The target is the tail terminator protein from Mycobacterium.

Target sequence: MTIPILGTPSAYRLTRNYFLAECPARGWPTNFEQRVPDPLPSGRRFWTCELLNTVKPLRFTSSQLLQLRYYDPNGARAEQIAFDAWELWQVMPSFGLVQDVEHAGGPTSQKDPDYPDLERYVITAWVTVVNTNPVITP

Starting minibinder: SKVKRKLFELNDEVLFYVYVGDKKMAQYYLNRMIAVAADWERKGGDPLEIWKMKNQIKFDASLIAKLPN

Folding the sequences together gives this model.
Amino acid sequence: MTIPILGTPSAYRLTRNYFLAECPARGWPTNFEQRVPDPLPSGRRFWTCELLNTVKPLRFTSSQLLQLRYYDPNGARAEQIAFDAWELWQVMPSFGLVQDVEHAGGPTSQKDPDYPDLERYVITAWVTVVNTNPVITP
Amino acid sequence: SKVKRKLFELNDEVLFYVYVGDKKMAQYYLNRMIAVAADWERKGGDPLEIWKMKNQIKFDASLIAKLPN
Repeated sequence: MTIPILGTPSAYRLTRNYFLAECPARGWPTNFEQRVPDPLPSGRRFWTCELLNTVKPLRFTSSQLLQLRYYDPNGARAEQIAFDAWELWQVMPSFGLVQDVEHAGGPTSQKDPDYPDLERYVITAWVTVVNTNPVITP
Repeated sequence: SKVKRKLFELNDEVLFYVYVGDKKMAQYYLNRMIAVAADWERKGGDPLEIWKMKNQIKFDASLIAKLPN
């Protein structure tokens, strides 16, 4: 007897795909990974994003807490892009599998001590995704 | 919010009946979501939250459409 599983989409991968689809038209960098790239990209502008927690309040959905980070040597540009990214993230539910993005924190300036020449803005949100395997698997 | 929680609970019922293949019951709960969302919009619900819920309703409708009759 096999216990069926629903499958949980990665909110990180959905968020990354969403931003990468939107970044070129906005002139935003397309380096978007879980860790700071080594070597740093030309221009030293990039994103990182980390899954911090997952909870499952309902049978067919889960909520995944993501921390999105934007690095830029230019502080004014970093602030503007961080606020634009915050607004853009809020409308991500247009992508079917994502049912909600709920603000949890930021945009907040938080320097990364390993990169003193870069400004960094951090945004945190709960991303709610559908957990069904046979019909919804990407 | 109380309305948003109710909508998420109705959505969970839609997804359950899609999962078990019951098109009639899935549609029943989807129709309830549509009605609750319309009432919320009429009563001045947050436009962003209404927009998100309408997208959720649209997604659910696409799942139901894939079910055999």

Every structure and every effect on binding described here is a computational prediction, and none has been measured.

In what direction, if any, would D12E move binding to the target? Downward from the starting design, the prediction says. Asp12, in the binder's first helix, forms a salt bridge with the target's Arg59 and hydrogen bonds with the loop backbone at Arg59 and Phe60. Glutamate keeps those hydrogen bonds and adds one to the target's Thr61, but the salt bridge goes, and the binder's Glu13 and Phe16 lose Arg59 too. The charge is unchanged, so the extra length probably spoils the fit. The starting design remains the running best.

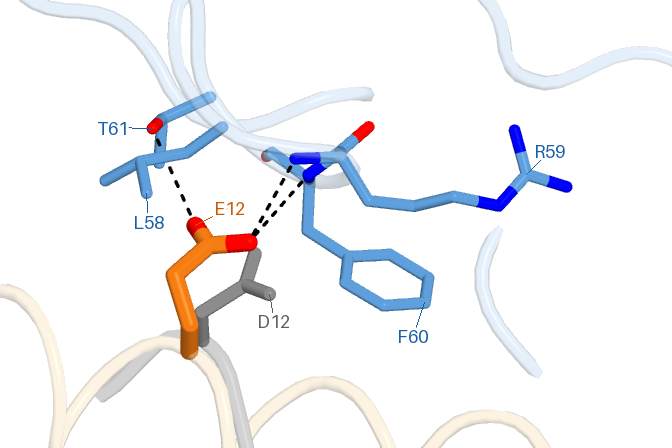
D12E beside the target's Leu58, Arg59, Phe60 and Thr61, with the old side chain in gray, the new one in orange and target residues in blue. Each close-up shows one of several predicted models, with close polar atoms joined by dashes; some don't hold up in repeat predictions, and the text doesn't count them.

Should we expect K52N to leave binding intact, or change it? Change it, and much for the worse in the model. Lys52, in the binder's third helix, rests against the target's Pro93, pairs with Asp100 and hydrogen bonds to the backbone of Val101. Asparagine only grazes this area, apparently lacking the reach and positive charge the job needs. Lys52 stays.

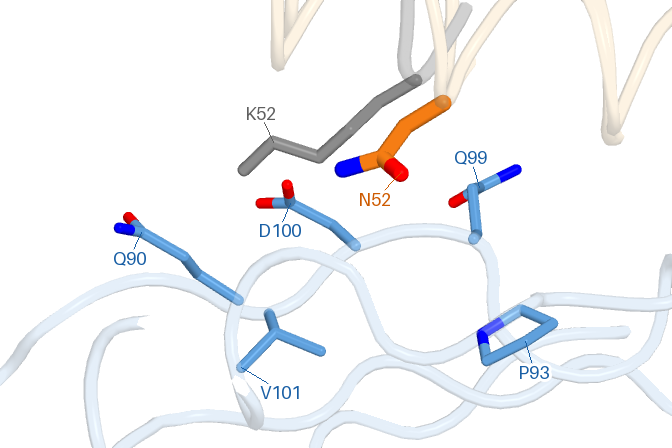
K52N with the target's Pro93, Asp100 and Val101.

Is D12M a gain, a loss or neutral for binding? A large predicted loss. Methionine has neither a charge to pair with the target's Arg59 nor oxygens to accept hydrogen bonds from the loop backbone. That is a plausible cause, although this candidate cannot be placed on the target reliably enough to read its contacts.

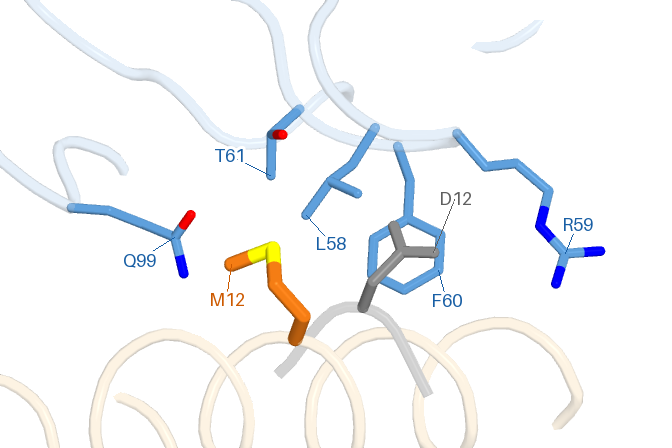
D12M near the target's Leu58, Arg59 and Phe60.

What impact does D12E/F16L have on binding strength? Computed binding strength decreases. The binder's Phe16 lies against the target's Arg59 and Phe60, while the smaller leucine reaches only Phe60. Both salt bridges to Arg59 vanish as well. Since D12E alone already costs these contacts, we can say only that leucine fails to rescue it.

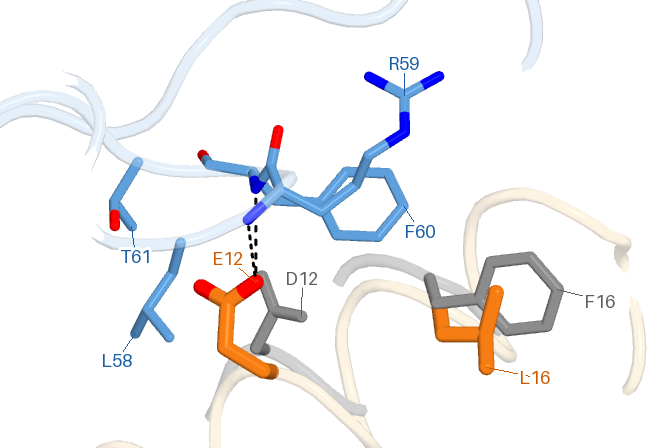
D12E/F16L along the target's Leu58, Arg59, Phe60 and Thr61.

Would Q56P count as an affinity-maturing mutation? No, it erodes predicted affinity. Gln56, in the binder's third helix, leans on the target's Gln99, whereas proline makes no lasting contact. Proline also cannot donate the backbone hydrogen bond a helix relies on, so it may disturb its surroundings.

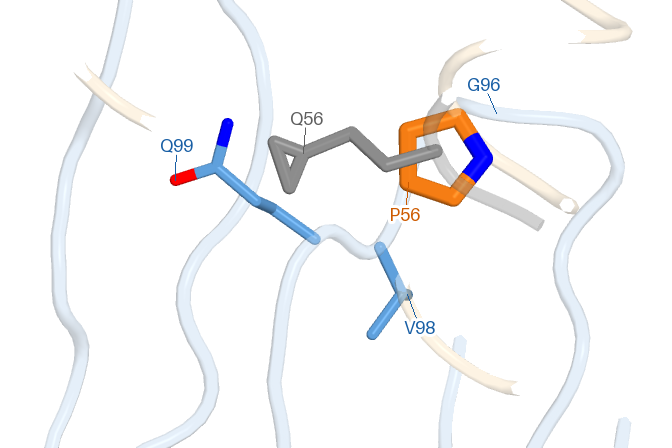
Q56P opposite the target's Gly96, Val98 and Gln99.

So if we introduce F8V/L63E, does binding go down? Yes, it is predicted to drop. Phe8, in the binder's first helix, sits against the target's Asp100, but the small valine just brushes Leu58 and Gln99. The binder's Asp12 also loses part of its hold on the target's Arg59. Position 63, in the third helix, has no regular target contact before or after. That makes F8V the likelier cause, though the pair is untested separately.

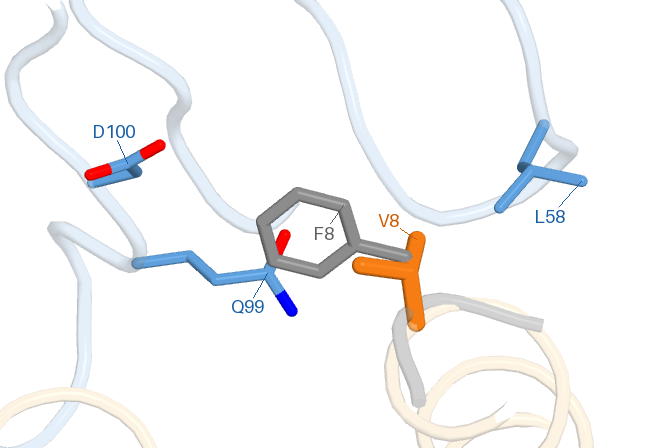
F8V with the target's Leu58, Gln99 and Asp100.

Which way, if any, would N11S/F59S move binding? Upward, by the calculation. In the binder's third helix, Phe59 lies against the target's Gly96, and serine replaces that contact with a hydrogen bond to the glycine's backbone. A small polar group may suit this loop better than a ring. Position 11, in the first helix, only skims the target's Gln99 either way, and the binder's Tyr19 picks up the target's Pro134. The mutations share the credit, and both enter the running best.

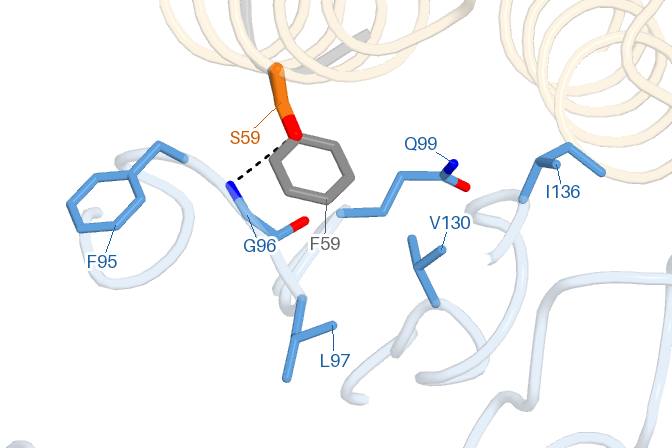
F59S near the target's Phe95, Gly96 and Leu97.

Should Q56V leave binding as it is, or change it? Change it, for the better according to the model. Valine rests against the target's Gln99 just as glutamine does, so its own contacts do not explain the gain. Elsewhere, the binder's Ser11 gains a hydrogen bond to Gln99, while its Leu48 eases away from the target's Gln90. Perhaps the shorter side chain lets Gln99 settle toward the serine. Val56 is carried forward.

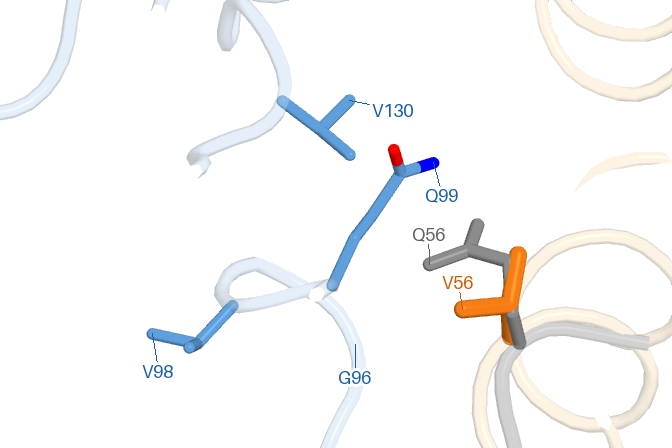
Q56V beside the target's Val98 and Gln99.

Does Y19M/K66M rate as a gain, a loss or neutral? Neutral, as predicted. Tyr19, in the binder's first helix, touches the target's Leu6, Phe60 and Pro134, and methionine keeps only Phe60. Position 66, in the third helix, goes from no regular contact to grazing the target's Thr137. The binder's Leu48 and Lys52 settle against the target's Gln90 and Pro93, possibly offsetting what is lost. The running best is unchanged.

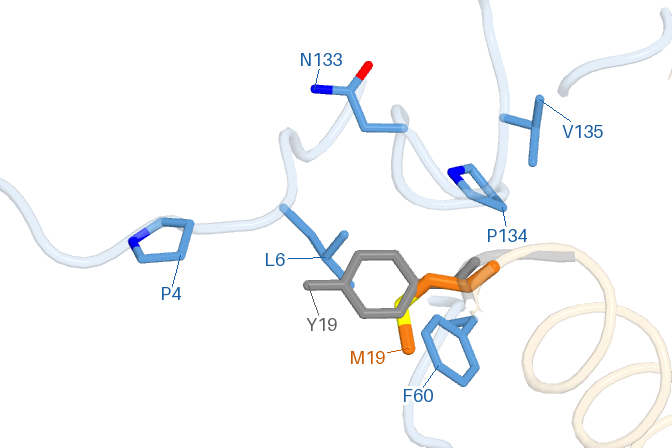
Y19M among the target's Leu6, Phe60 and Pro134.

How does Y19L/L48Q affect binding strength? It decreases in the prediction. Leu19 keeps the target's Phe60 and trades Leu6 and Pro134 for Asn133. Gln48, in the binder's third helix, meets the target's Gln90 more fully than leucine does, while the binder's Leu15 loses the target's Val130. The previous candidate gives up tyrosine at no net cost, so the missing ring alone is a doubtful explanation. The contacts single out neither mutation, and both are dropped.

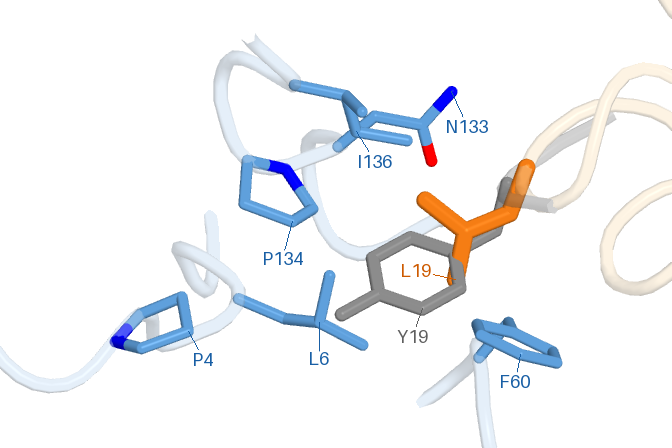
Y19L with the target's Leu6, Phe60, Asn133 and Pro134.

Is L63V an affinity-maturing change? No, modelled affinity stays about flat. Neither side chain engages the target consistently, so a smaller hydrophobic residue probably makes little difference here. The binder's Leu15 again loses the target's Val130, this time without evident cost. Leu63 stays.

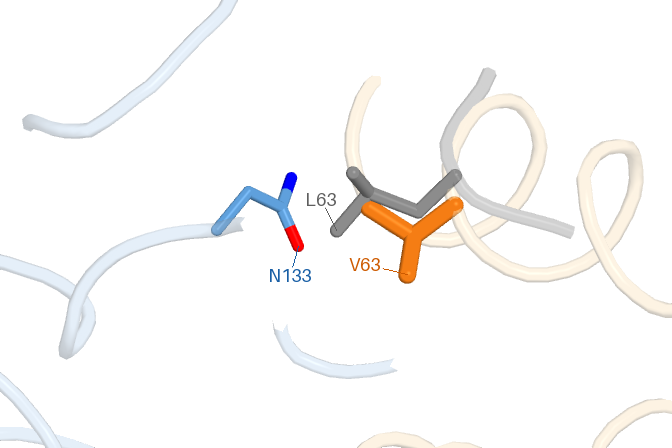
L63V and the target's Asn133.

If we make K52Y/S59E, does binding fall? Yes, predicted binding falls sharply. Tyrosine cannot reproduce the salt bridge from the binder's Lys52 to the target's Asp100, and glutamate puts a longer, charged group where the binder's Ser59 bonds to the target's Gly96. The modelled placement is too uncertain to reveal new contacts. K52N shows that replacing the lysine can be very costly by itself, but the glutamate may contribute.

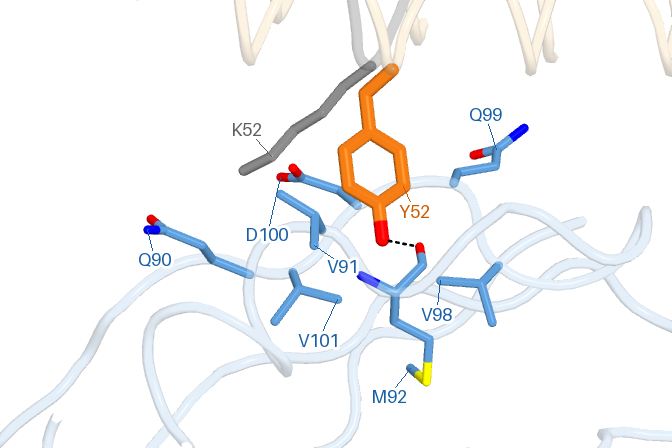
K52Y near the target's Gln99, Asp100 and Val101.

In what direction would K4I/W51F shift binding, if at all? Downward, in the model. Lys4, early in the binder's first helix, forms a salt bridge with the target's Asp100, and isoleucine offers no contact in its place. In the third helix, Phe51 meets the target's Val91 as Trp51 does. The lost charge pair is the most visible explanation, although the smaller ring could matter too.

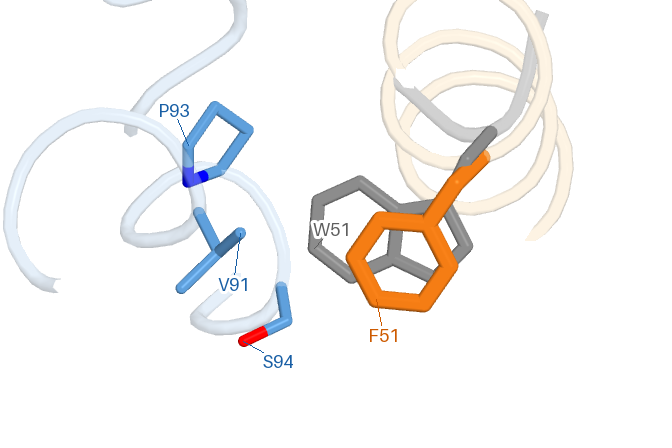
W51F beside the target's Val91, Pro93 and Ser94.

Should we expect V56N to preserve binding, or alter it? Preserve it, more or less, the calculation says. Asparagine keeps valine's contact with the target's Gln99 and adds a hydrogen bond to that residue's backbone. The bond may merely repay the cost of pulling a polar group out of water. This position seems to accept a compact side chain whether polar or hydrophobic, and the running best keeps valine.

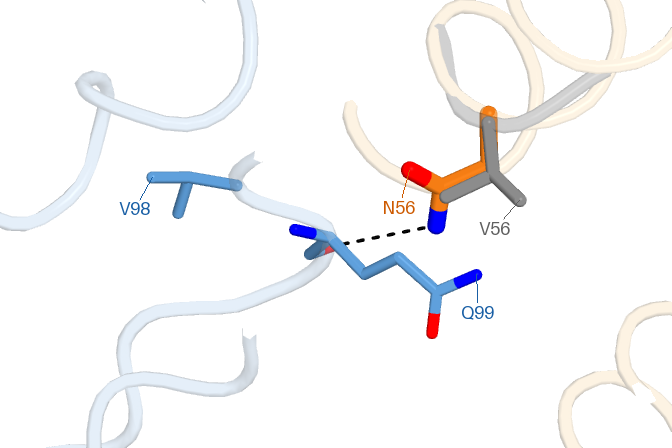
V56N with the target's Val98 and Gln99.

Is F8L/L15M best labelled a gain, a loss or neutral? A predicted gain. In the running best, the binder's Phe8 touches the target's Gln99 and Asp100, and Leu15, on the same helix, touches Phe60 and Val130. Leu8 keeps only Gln99 and Met15 only Phe60. However, the binder's Lys4, Leu48 and Lys52 now nestle against the target's Asp100, Gln90 and Pro93 respectively, though its Tyr19 leaves Pro134. The pair may let the helices seat better. Neither mutation can be credited alone, and both join the running best.

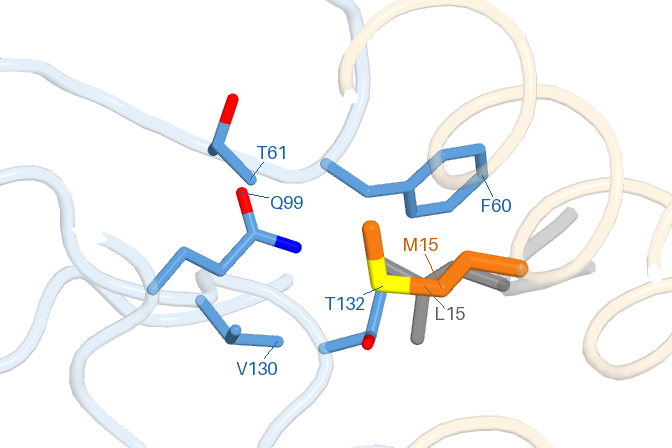
L15M near the target's Phe60 and Val130.

What does D12E/F16H do to binding strength? Predicted strength decreases steeply. Glu12 again keeps the backbone hydrogen bonds but misses the salt bridge to the target's Arg59, and the smaller, more polar His16 touches only Phe60. The binder's Leu8 and Ser11 also lose the target's Gln99, which suggests a shift along the first helix. Histidine may deepen the harm from D12E, but the surrounding design has changed since that mutation was tried alone.

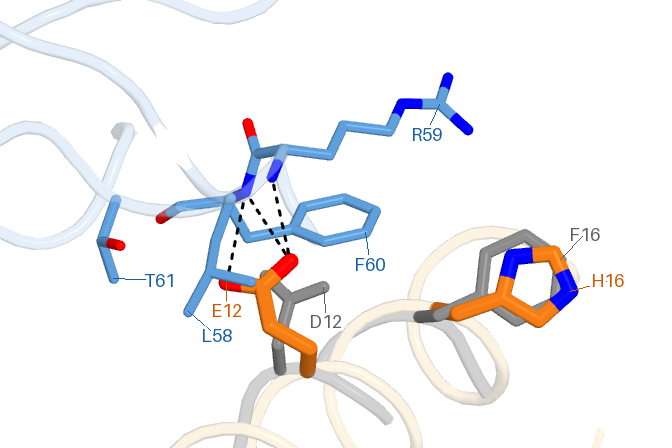
D12E/F16H against the target's Leu58, Arg59, Phe60 and Thr61.

Would E13R mature affinity? No, computed affinity erodes. Glu13, in the binder's first helix, forms a salt bridge with the target's Arg59, while arginine finds no stable partner. The binder's Asp12 loses its own bridge to Arg59, and Phe16 loses touch with it as well. The like charge probably pushes the target's arginine away from all three.

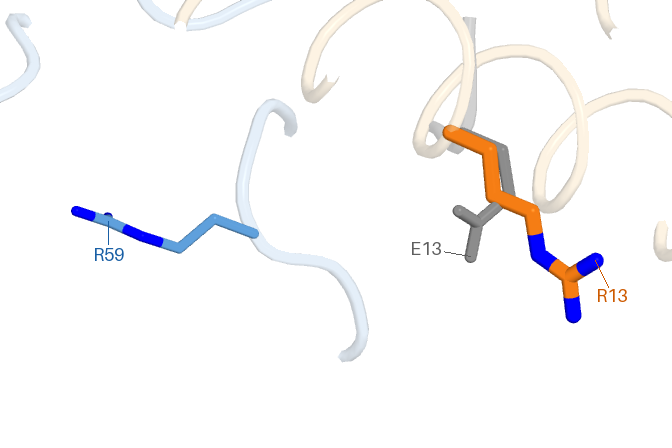
E13R and the target's Arg59.

So does binding go down with M15L/V56S? Yes, the model has it dropping. Restoring the binder's Leu15 adds the target's Val130 back to its Phe60 contact, and Ser56 swaps valine's close fit against the target's Gln99 for a hydrogen bond. The binder's Lys4 lies less snugly against the target's Asp100. Serine may be too small, or methionine may fit better at 15, and this candidate cannot separate the two.

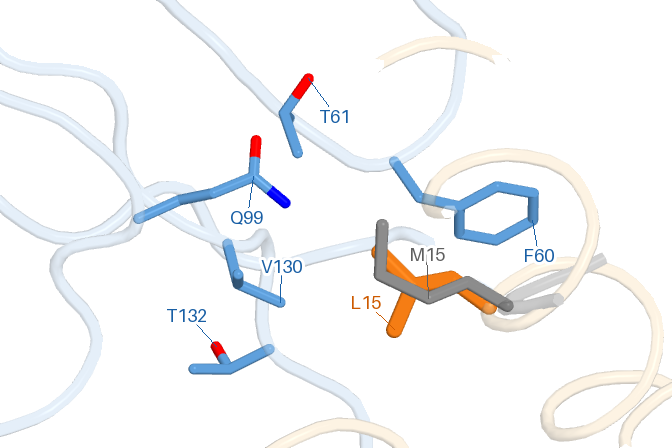
M15L with the target's Phe60 and Val130.

Which way, if either, does M15I/W51F move binding? Downward, as computed. The binder's Ile15 reaches the target's Val130 as well as Phe60, and Phe51 retains the target's Val91, so the contacts do not account for the decline. Each position has appeared in another losing pair, hinting that flexible methionine and the larger tryptophan may be preferred, without establishing either. Neither mutation is kept.

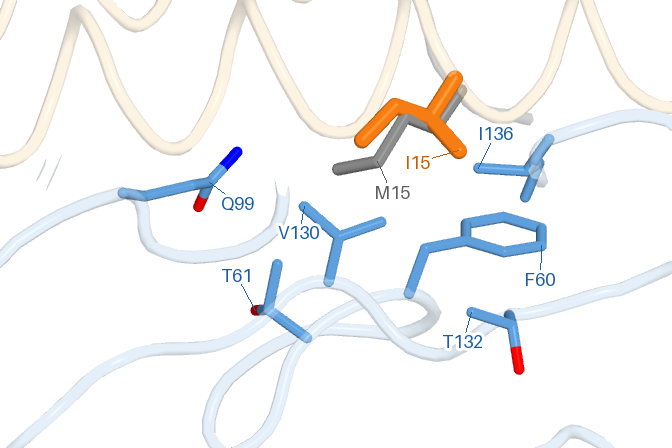
M15I near the target's Phe60, Val130 and Thr132.

The overall best design carries F8L/N11S/L15M/Q56V/F59S. It is predicted to bind far better than the starting design, with a confidently modelled interface.

Final sequence: SKVKRKLLELSDEVMFYVYVGDKKMAQYYLNRMIAVAADWERKGGDPLEIWKMKNVIKSDASLIAKLPN

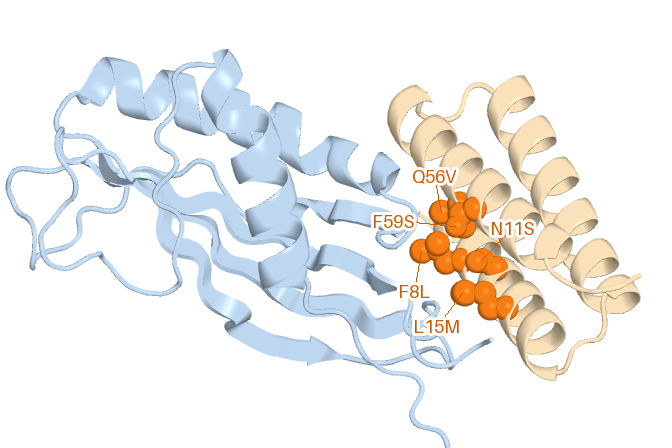
The whole final complex, with the target in pale blue, the binder in pale orange and the side chains that differ from the start as orange spheres.

The predictions favor a binder that holds two oppositely charged sites. At the target's Arg59 and Phe60, they favor the short acid Asp12, which reaches both the backbone and the arginine, backed by a second acid at binder position 13. Phe16, Met15 and Tyr19 supply the broad, largely hydrophobic side chains that cover Phe60. At the target's Asp100, they favor a long, positive side chain at binder position 52, probably helped by Lys4.

Around the target's Gln99 and Gly96, the models prefer modestly sized residues: valine or asparagine at binder position 56, along with Leu8, Ser11 and Ser59, though those three arrive only in paired mutations. Trp51 is worth keeping against the target's Val91, while binder position 63 tolerates a smaller hydrophobic residue.

The predictions argue against lengthening or neutralizing Asp12, placing a positive charge at 13, replacing Lys52 with an uncharged residue, or putting proline at 56. They also give no reason to chase contacts for their own sake, since extra touches on the target's Val130 and new hydrogen bonds repeatedly appear in candidates that fare no better.